Minibinder variants against a RelE/ParE family toxin

The target was a type II toxin-antitoxin system RelE/ParE family toxin from Methylococcaceae.

Target sequence: MPQVIWSHEALDDLARLVNFLEEKSSPTAKKARKAIIEATKIIEQFPESGKIIYENPKTWEVYAEFGRSAYVVRYRVKANGNAVILRVWHGKENR

Starting binder sequence: MVEISERDARRIERRALEILRRARDRSPEGRSLAARVVLGAINLFEESGDPERAYNLAKAGLRIDLDPELARRAREVVARYERERRR

This is the structural model for those sequences.
Amino acid sequence: MPQVIWSHEALDDLARLVNFLEEKSSPTAKKARKAIIEATKIIEQFPESGKIIYENPKTWEVYAEFGRSAYVVRYRVKANGNAVILRVWHGKENR
Amino acid sequence: MVEISERDARRIERRALEILRRARDRSPEGRSLAARVVLGAINLFEESGDPERAYNLAKAGLRIDLDPELARRAREVVARYERERRR
């Protein structure tokens, strides 16, 4: 049973990224899709392995790197150990 | 328990169905990523107490069949919903 919950905001984010990447039939877009898939698997298996970016509430990020770019997956971990993905975005957006 | 508004639920369902339909002719990676959106939506609806939306997405996922993981999950969701409905 997957222990990753997607917020509706994160699903909206991912949907927009999927649509954007569908318009790009390039090797870079293929790498980006694979990187995002792998980042979500890391969060499922090792939720506390991400980079801590805030302490209150504790918030993590995993970077789905492809070439010189990355997508950022921001999430929290609930007390029961389940991850909740909050947002997903392209790393060239300032954050 | 996860709570979402009816408006947000309708938006997520619409977007997930659109992505599912459009991914049909994409590369294996494109289909796999689209399947992640659909799986996420199915799981969100189940966690938010909306088994009918989860069922509808699951049926659509079986019809279009983007990805083995989505197909496996969708079969479980459909079977559970139809069994409970017969009772």

All structures and binding effects were predicted by computer, and none was measured.

1. The first variant carried R11E and I19F. On binder helix 1, R11 had formed a salt bridge with target D12, and I19 had rested on target A15 and V18. Against the starting design, the pair lost heavily on predicted binding. No reliable pose emerged, though a glutamate facing D12 would plausibly turn attraction into repulsion. The start remained the working design.

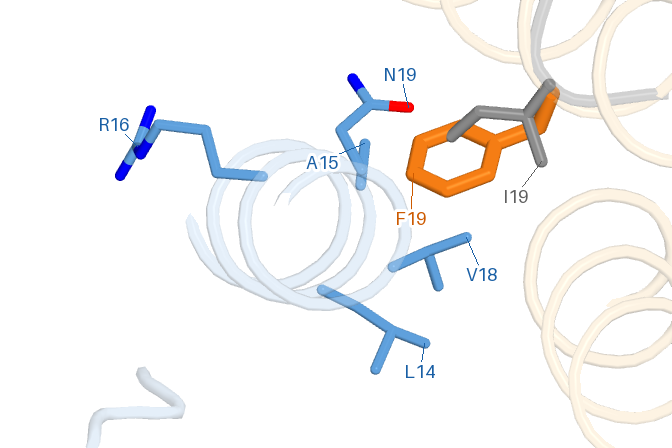
I19F overlaid on the earlier pose near target A15 and V18, with the old side chain gray, the new one orange and target residues blue. Each close-up shows one of several predicted models, with close polar atoms joined by dashes; the text follows the consensus of the predictions, so the two can differ.

2. R15H replaced a helix 1 arginine that paired with target D12 but sat near the like-charged target R16, and A41W replaced a helix 2 alanine that grazed target L11. The variant was predicted to lose much of its affinity. Its placement was uncertain; histidine may have weakened the charge pairing, or tryptophan may have lacked room.

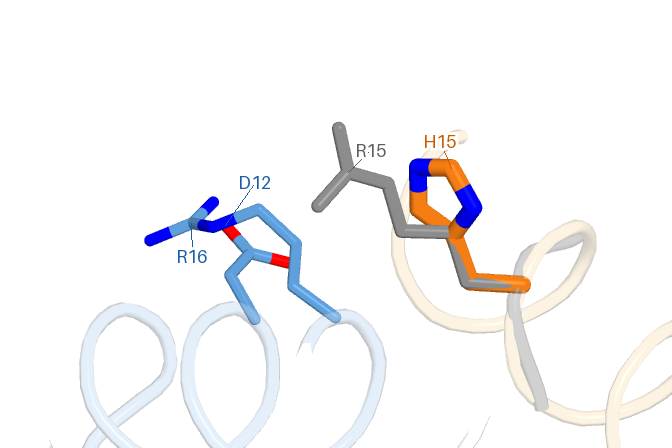
R15H overlaid on the earlier pose beside target D12 and R16.

3. Two swaps were made: D25G, at a helix 1 residue with no consistent target contact, and V37I, where helix 2 lay against target L14 and A15. The modelled outcome was a decline in binding. The pose was unresolved, but glycine can loosen a helix and isoleucine could crowd a snug site.

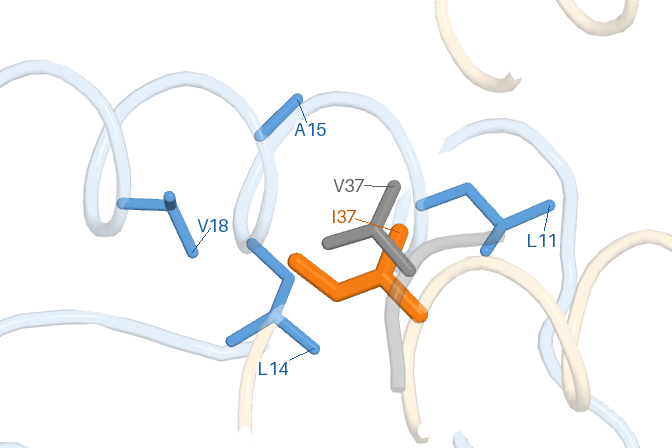
V37I among target L11, L14, A15 and V18.

4. V2Y changed a loop residue that had no lasting hold on the target, and R15K changed the arginine between target D12 and R16. The variant was predicted to bind better. Y2 lay against target S7 and hydrogen-bonded to target H8, including its backbone. K15 kept the D12 salt bridge without the close approach to R16. Added contact and reduced repulsion could both have helped, and this became the working design.

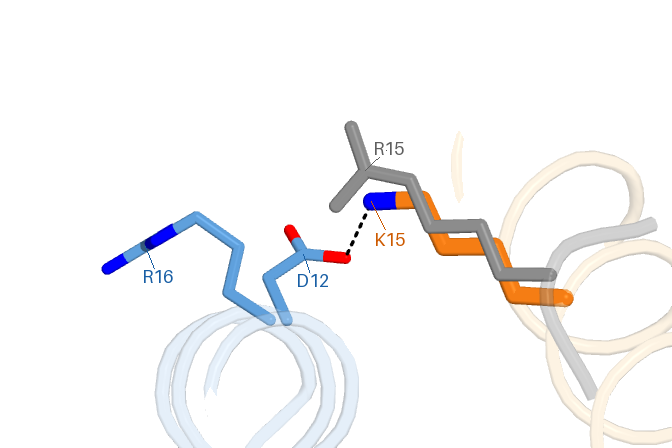
R15K beside target D12 and R16.

5. I19M and A41V altered the binder's contact with target A15 and V18 and its light touch on target L11, respectively. Predicted affinity was sharply reduced, and no trustworthy pose was found. Both positions had now fared poorly with two different replacements, suggesting a close fit, although neither had been changed alone.

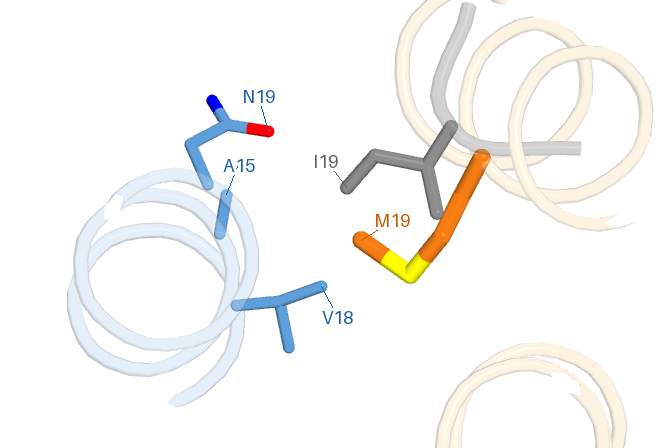
I19M near target A15, V18 and N19.

6. K15Y replaced the lysine paired with target D12, and S27A replaced a loop serine that brushed target R33. Against the working design, the variant won on computed binding. Y15 spread over target L11, D12 and A15, hydrogen-bonding to D12 and to the backbone of L11 and D12. A27 made no regular contact, and binder D8, I12 and E29 lost packing against target H8, L11 and K34, respectively. Tyrosine's combination of ring and hydroxyl may have outweighed these losses and that of the salt bridge. Both swaps were carried forward.

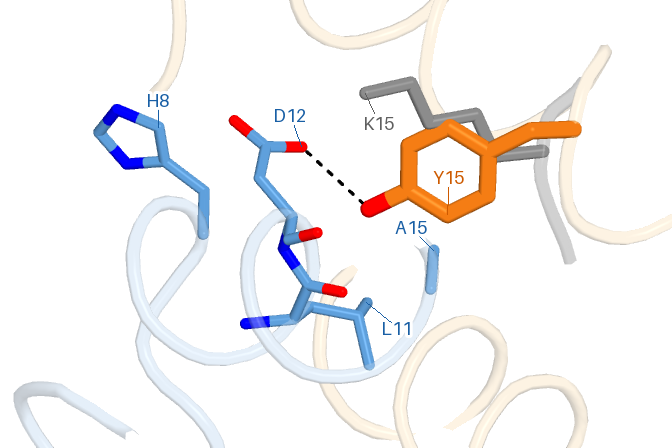
K15Y among target H8, L11, D12 and A15.

7. L44N and E47R both fell on helix 2, where L44 had leaned on target H8 and E47 had just reached target I5. The variant was expected to lose affinity by a wide margin. No dependable pose was available to explain this, though polar asparagine would be a poor substitute for leucine's nonpolar packing.

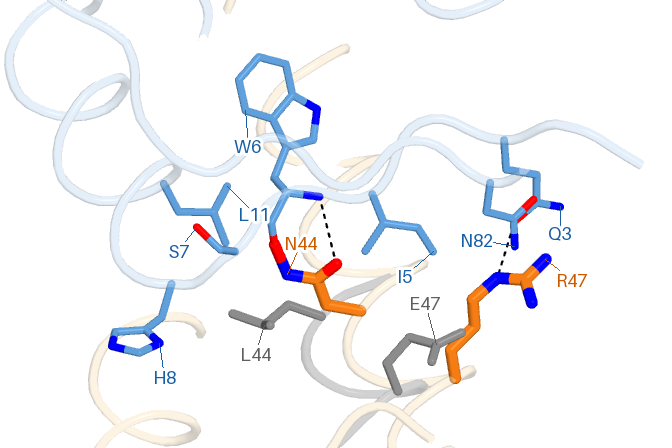
L44N and E47R near target I5, H8 and L11.

8. Y2F removed the hydroxyl from the tyrosine at target S7 and H8. L33M replaced a helix 2 leucine nestled among target L14, V18, R33, I36 and I37. The computed result was a steep decline in binding, with no settled pose. Lost hydrogen bonding, or a flexible methionine fitting less well than branched leucine, could have accounted for it.

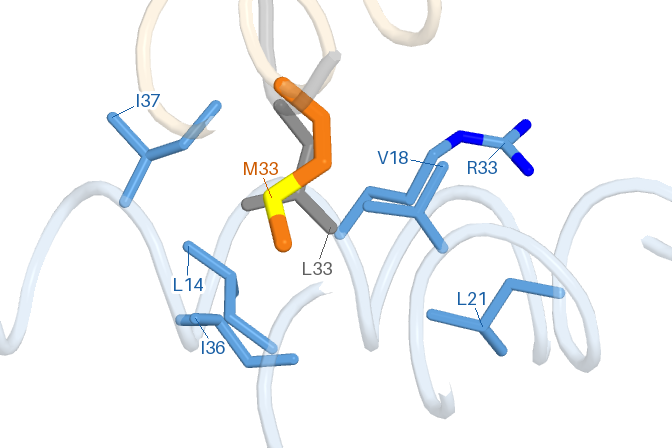
L33M overlaid on the earlier pose among target L14, V18, R33, I36 and I37.

9. Y15W enlarged the ring lying over target L11, D12 and A15. R22E reversed the charge of a helix 1 arginine that hydrogen-bonded to target N19 and paired with target E22. The variant was predicted to bind far worse and could not be placed reliably. Tryptophan lacks tyrosine's hydroxyl, and the new glutamate may have repelled target E22.

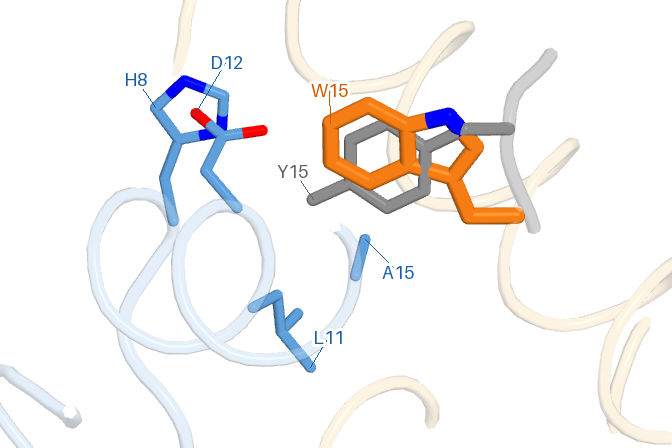
Y15W among target H8, L11, D12 and A15.

10. R26A and E29R changed the loop after helix 1. R26 had lain against target E22 in a salt bridge, while E29 had only skimmed target K30 and R33. Modelled affinity fell steeply, and the pose was uncertain. Alanine could not keep the salt bridge, and R29 would have brought positive charge toward a basic patch.

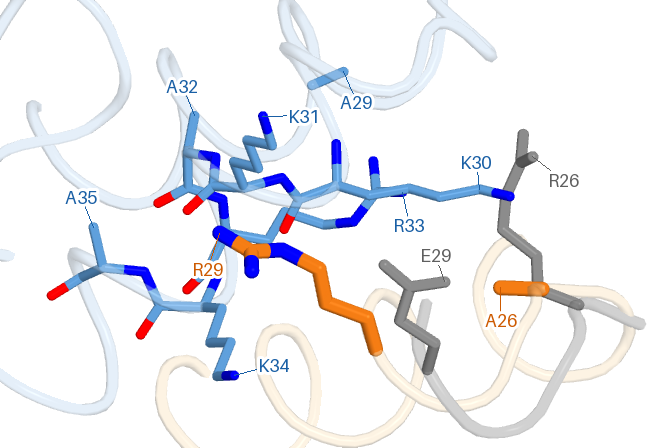
E29R and R26A overlaid on the earlier pose, with target K30, R33 and K34.

11. D8Q changed a helix 1 residue in marginal contact with target H8, and R26H replaced the loop arginine paired with target E22. Against the working design, the variant lost badly on predicted binding. It had no convincing pose, but histidine, shorter and mostly neutral, seemed unlikely to preserve that pairing.

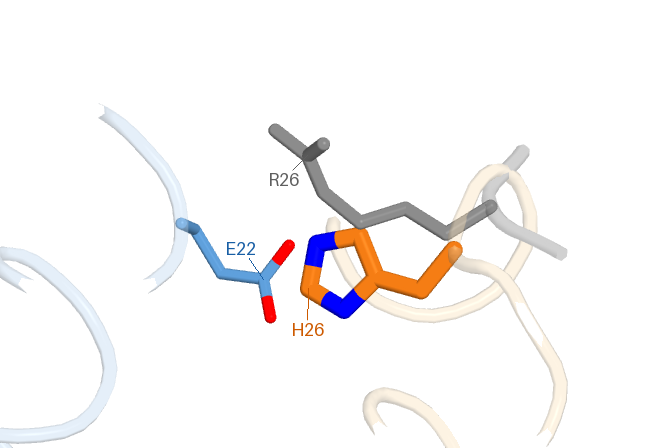
R26H beside target E22.

12. D8E lengthened the aspartate at the edge of target H8, and S32K replaced a helix 2 serine that lightly met target I37. The variant was predicted to lose much of its affinity. No firm pose resulted, and such faint original contacts did not explain so large a drop.

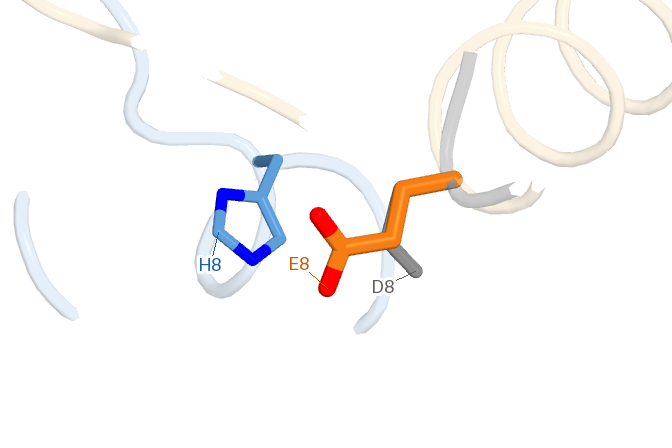
D8E beside target H8.

13. Y15H and I19F were made together on helix 1, where Y15 had covered target L11, D12 and A15, and I19 had met target A15 and V18. The computed outcome was a large decline in binding. H15 kept a hydrogen bond to D12 but lost the packing and backbone bonds. F19 retained its partners and reached target L14. Binder D8 and I12 regained packing on target H8 and L11, and binder R36 paired with target E44. These additions apparently did not offset the lost tyrosine, though F19 may itself have been unfavorable, having also appeared in variant 1.

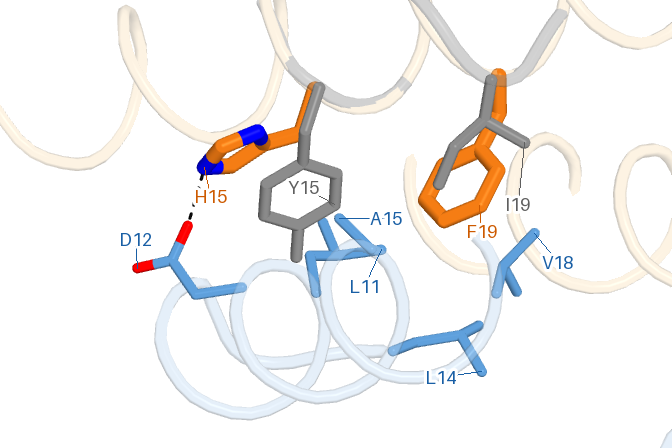
Y15H and I19F near target L11, D12, L14, A15 and V18, with the old binder overlaid on the new pose.

14. R26Y replaced the arginine paired with target E22, and A41E put a charge on the alanine bordering target L11. The variant was expected to bind much worse, and its position on the target was unresolved. Either losing the salt bridge or pressing a carboxylate against leucine could have been costly.

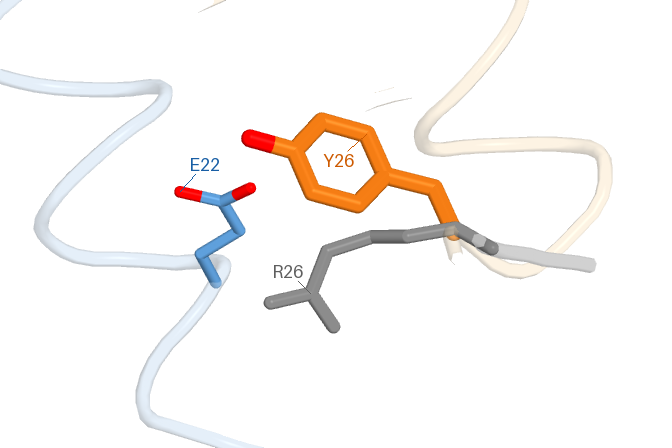
R26Y overlaid on the earlier pose beside target E22.

15. R22I replaced the arginine engaging target N19 and E22, and N43S changed a helix 2 residue with no persistent target contact. Predicted affinity was greatly reduced. No reliable pose was obtained, but isoleucine could supply neither of arginine's polar interactions, consistent with the loss in variant 9.

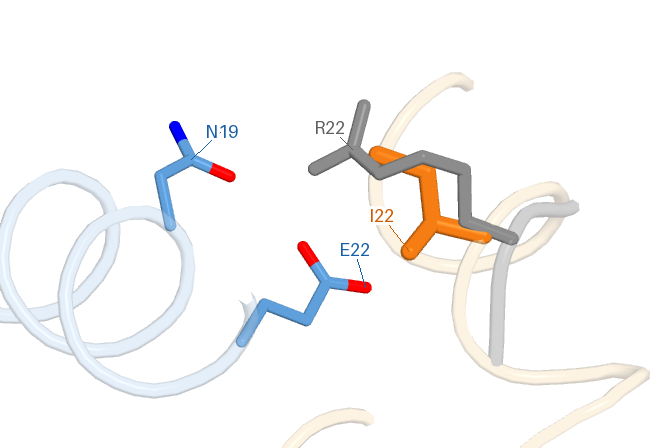
R22I overlaid on the earlier pose beside target N19 and E22.

16. E29K changed the loop glutamate at the fringe of target K30 and R33, and R36L replaced a helix 2 arginine close to the like-charged target K41. Against the working design, the variant won on modelled binding. K29 made no sustained contact, while L36 settled against target W6, L14 and T40. Binder R26 gained a hydrogen bond to the backbone of target E22, and binder E47 a salt bridge with target K78. Exchanging repulsion for nonpolar packing was a plausible reason, though R36L was not tested alone. Tolerance of K29 also suggested that positive charge there was not the main trouble in variant 10. This became the working design.

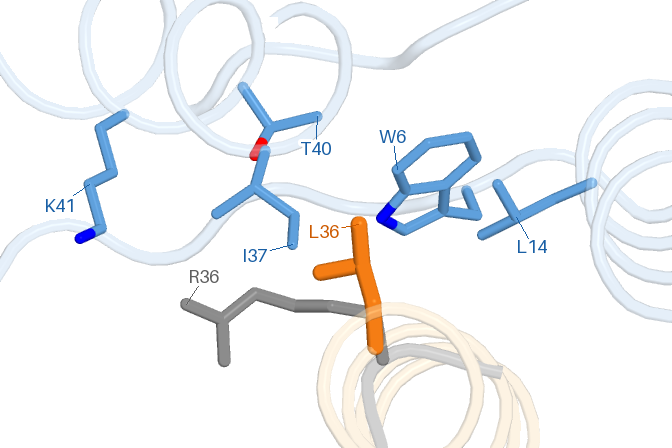
R36L among target W6, L14, I37, T40 and K41.

17. L36V shortened the leucine touching target W6, L14 and T40, and E47Q neutralized the glutamate that lay on target I5 and paired with target K78. The variant was expected to lose affinity. V36 kept W6 and L14 but no longer reached T40, while Q47 kept I5 but lost the salt bridge. Either loss could have mattered, and neither swap was retained.

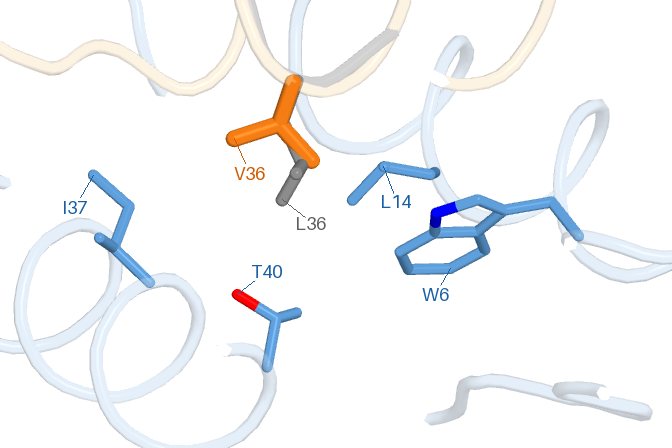
L36V among target W6, L14, I37 and T40.

Variant 16 was the best overall, carrying V2Y, R15Y, S27A, E29K and R36L relative to the start. It was predicted to bind far better than the starting design, with a confidently modelled interface.

Final binder sequence: MYEISERDARRIERYALEILRRARDRAPKGRSLAALVVLGAINLFEESGDPERAYNLAKAGLRIDLDPELARRAREVVARYERERRR

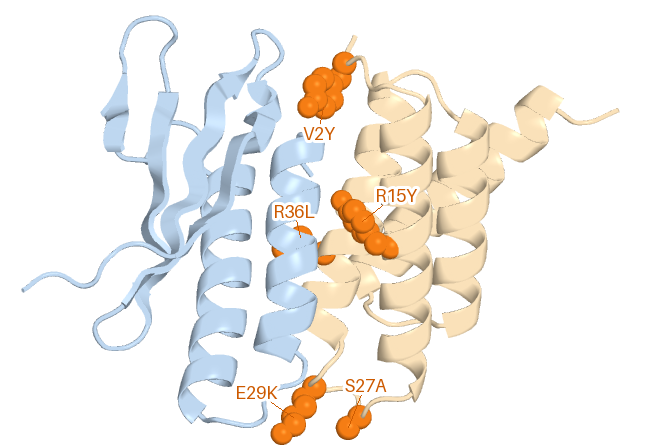
The final complex, with the target pale blue, the binder pale orange and side chains that differ from the start as orange spheres.

The predictions favored a nonpolar center built from binder I19, L33, L36, V37 and L44, covering target W6, L11, L14, A15, V18, I36 and I37. Leucine suited position 36, and a small alanine seemed to suit position 41. Tyrosine was favored at binder positions 2 and 15, where it combined packing with hydrogen bonds around target H8 and D12. Around this center, the models favored matched polar partners: binder R11 with target D12, binder R22 with target N19, binder R26 with target E22 and E23, and binder E47 with target K78.

The predictions argued against removing those charges, placing positive charge near target K41, using histidine or tryptophan at binder position 15, or putting bulkier or polar side chains into the nonpolar center. Because swaps always came in pairs, each single-position preference remained an inference.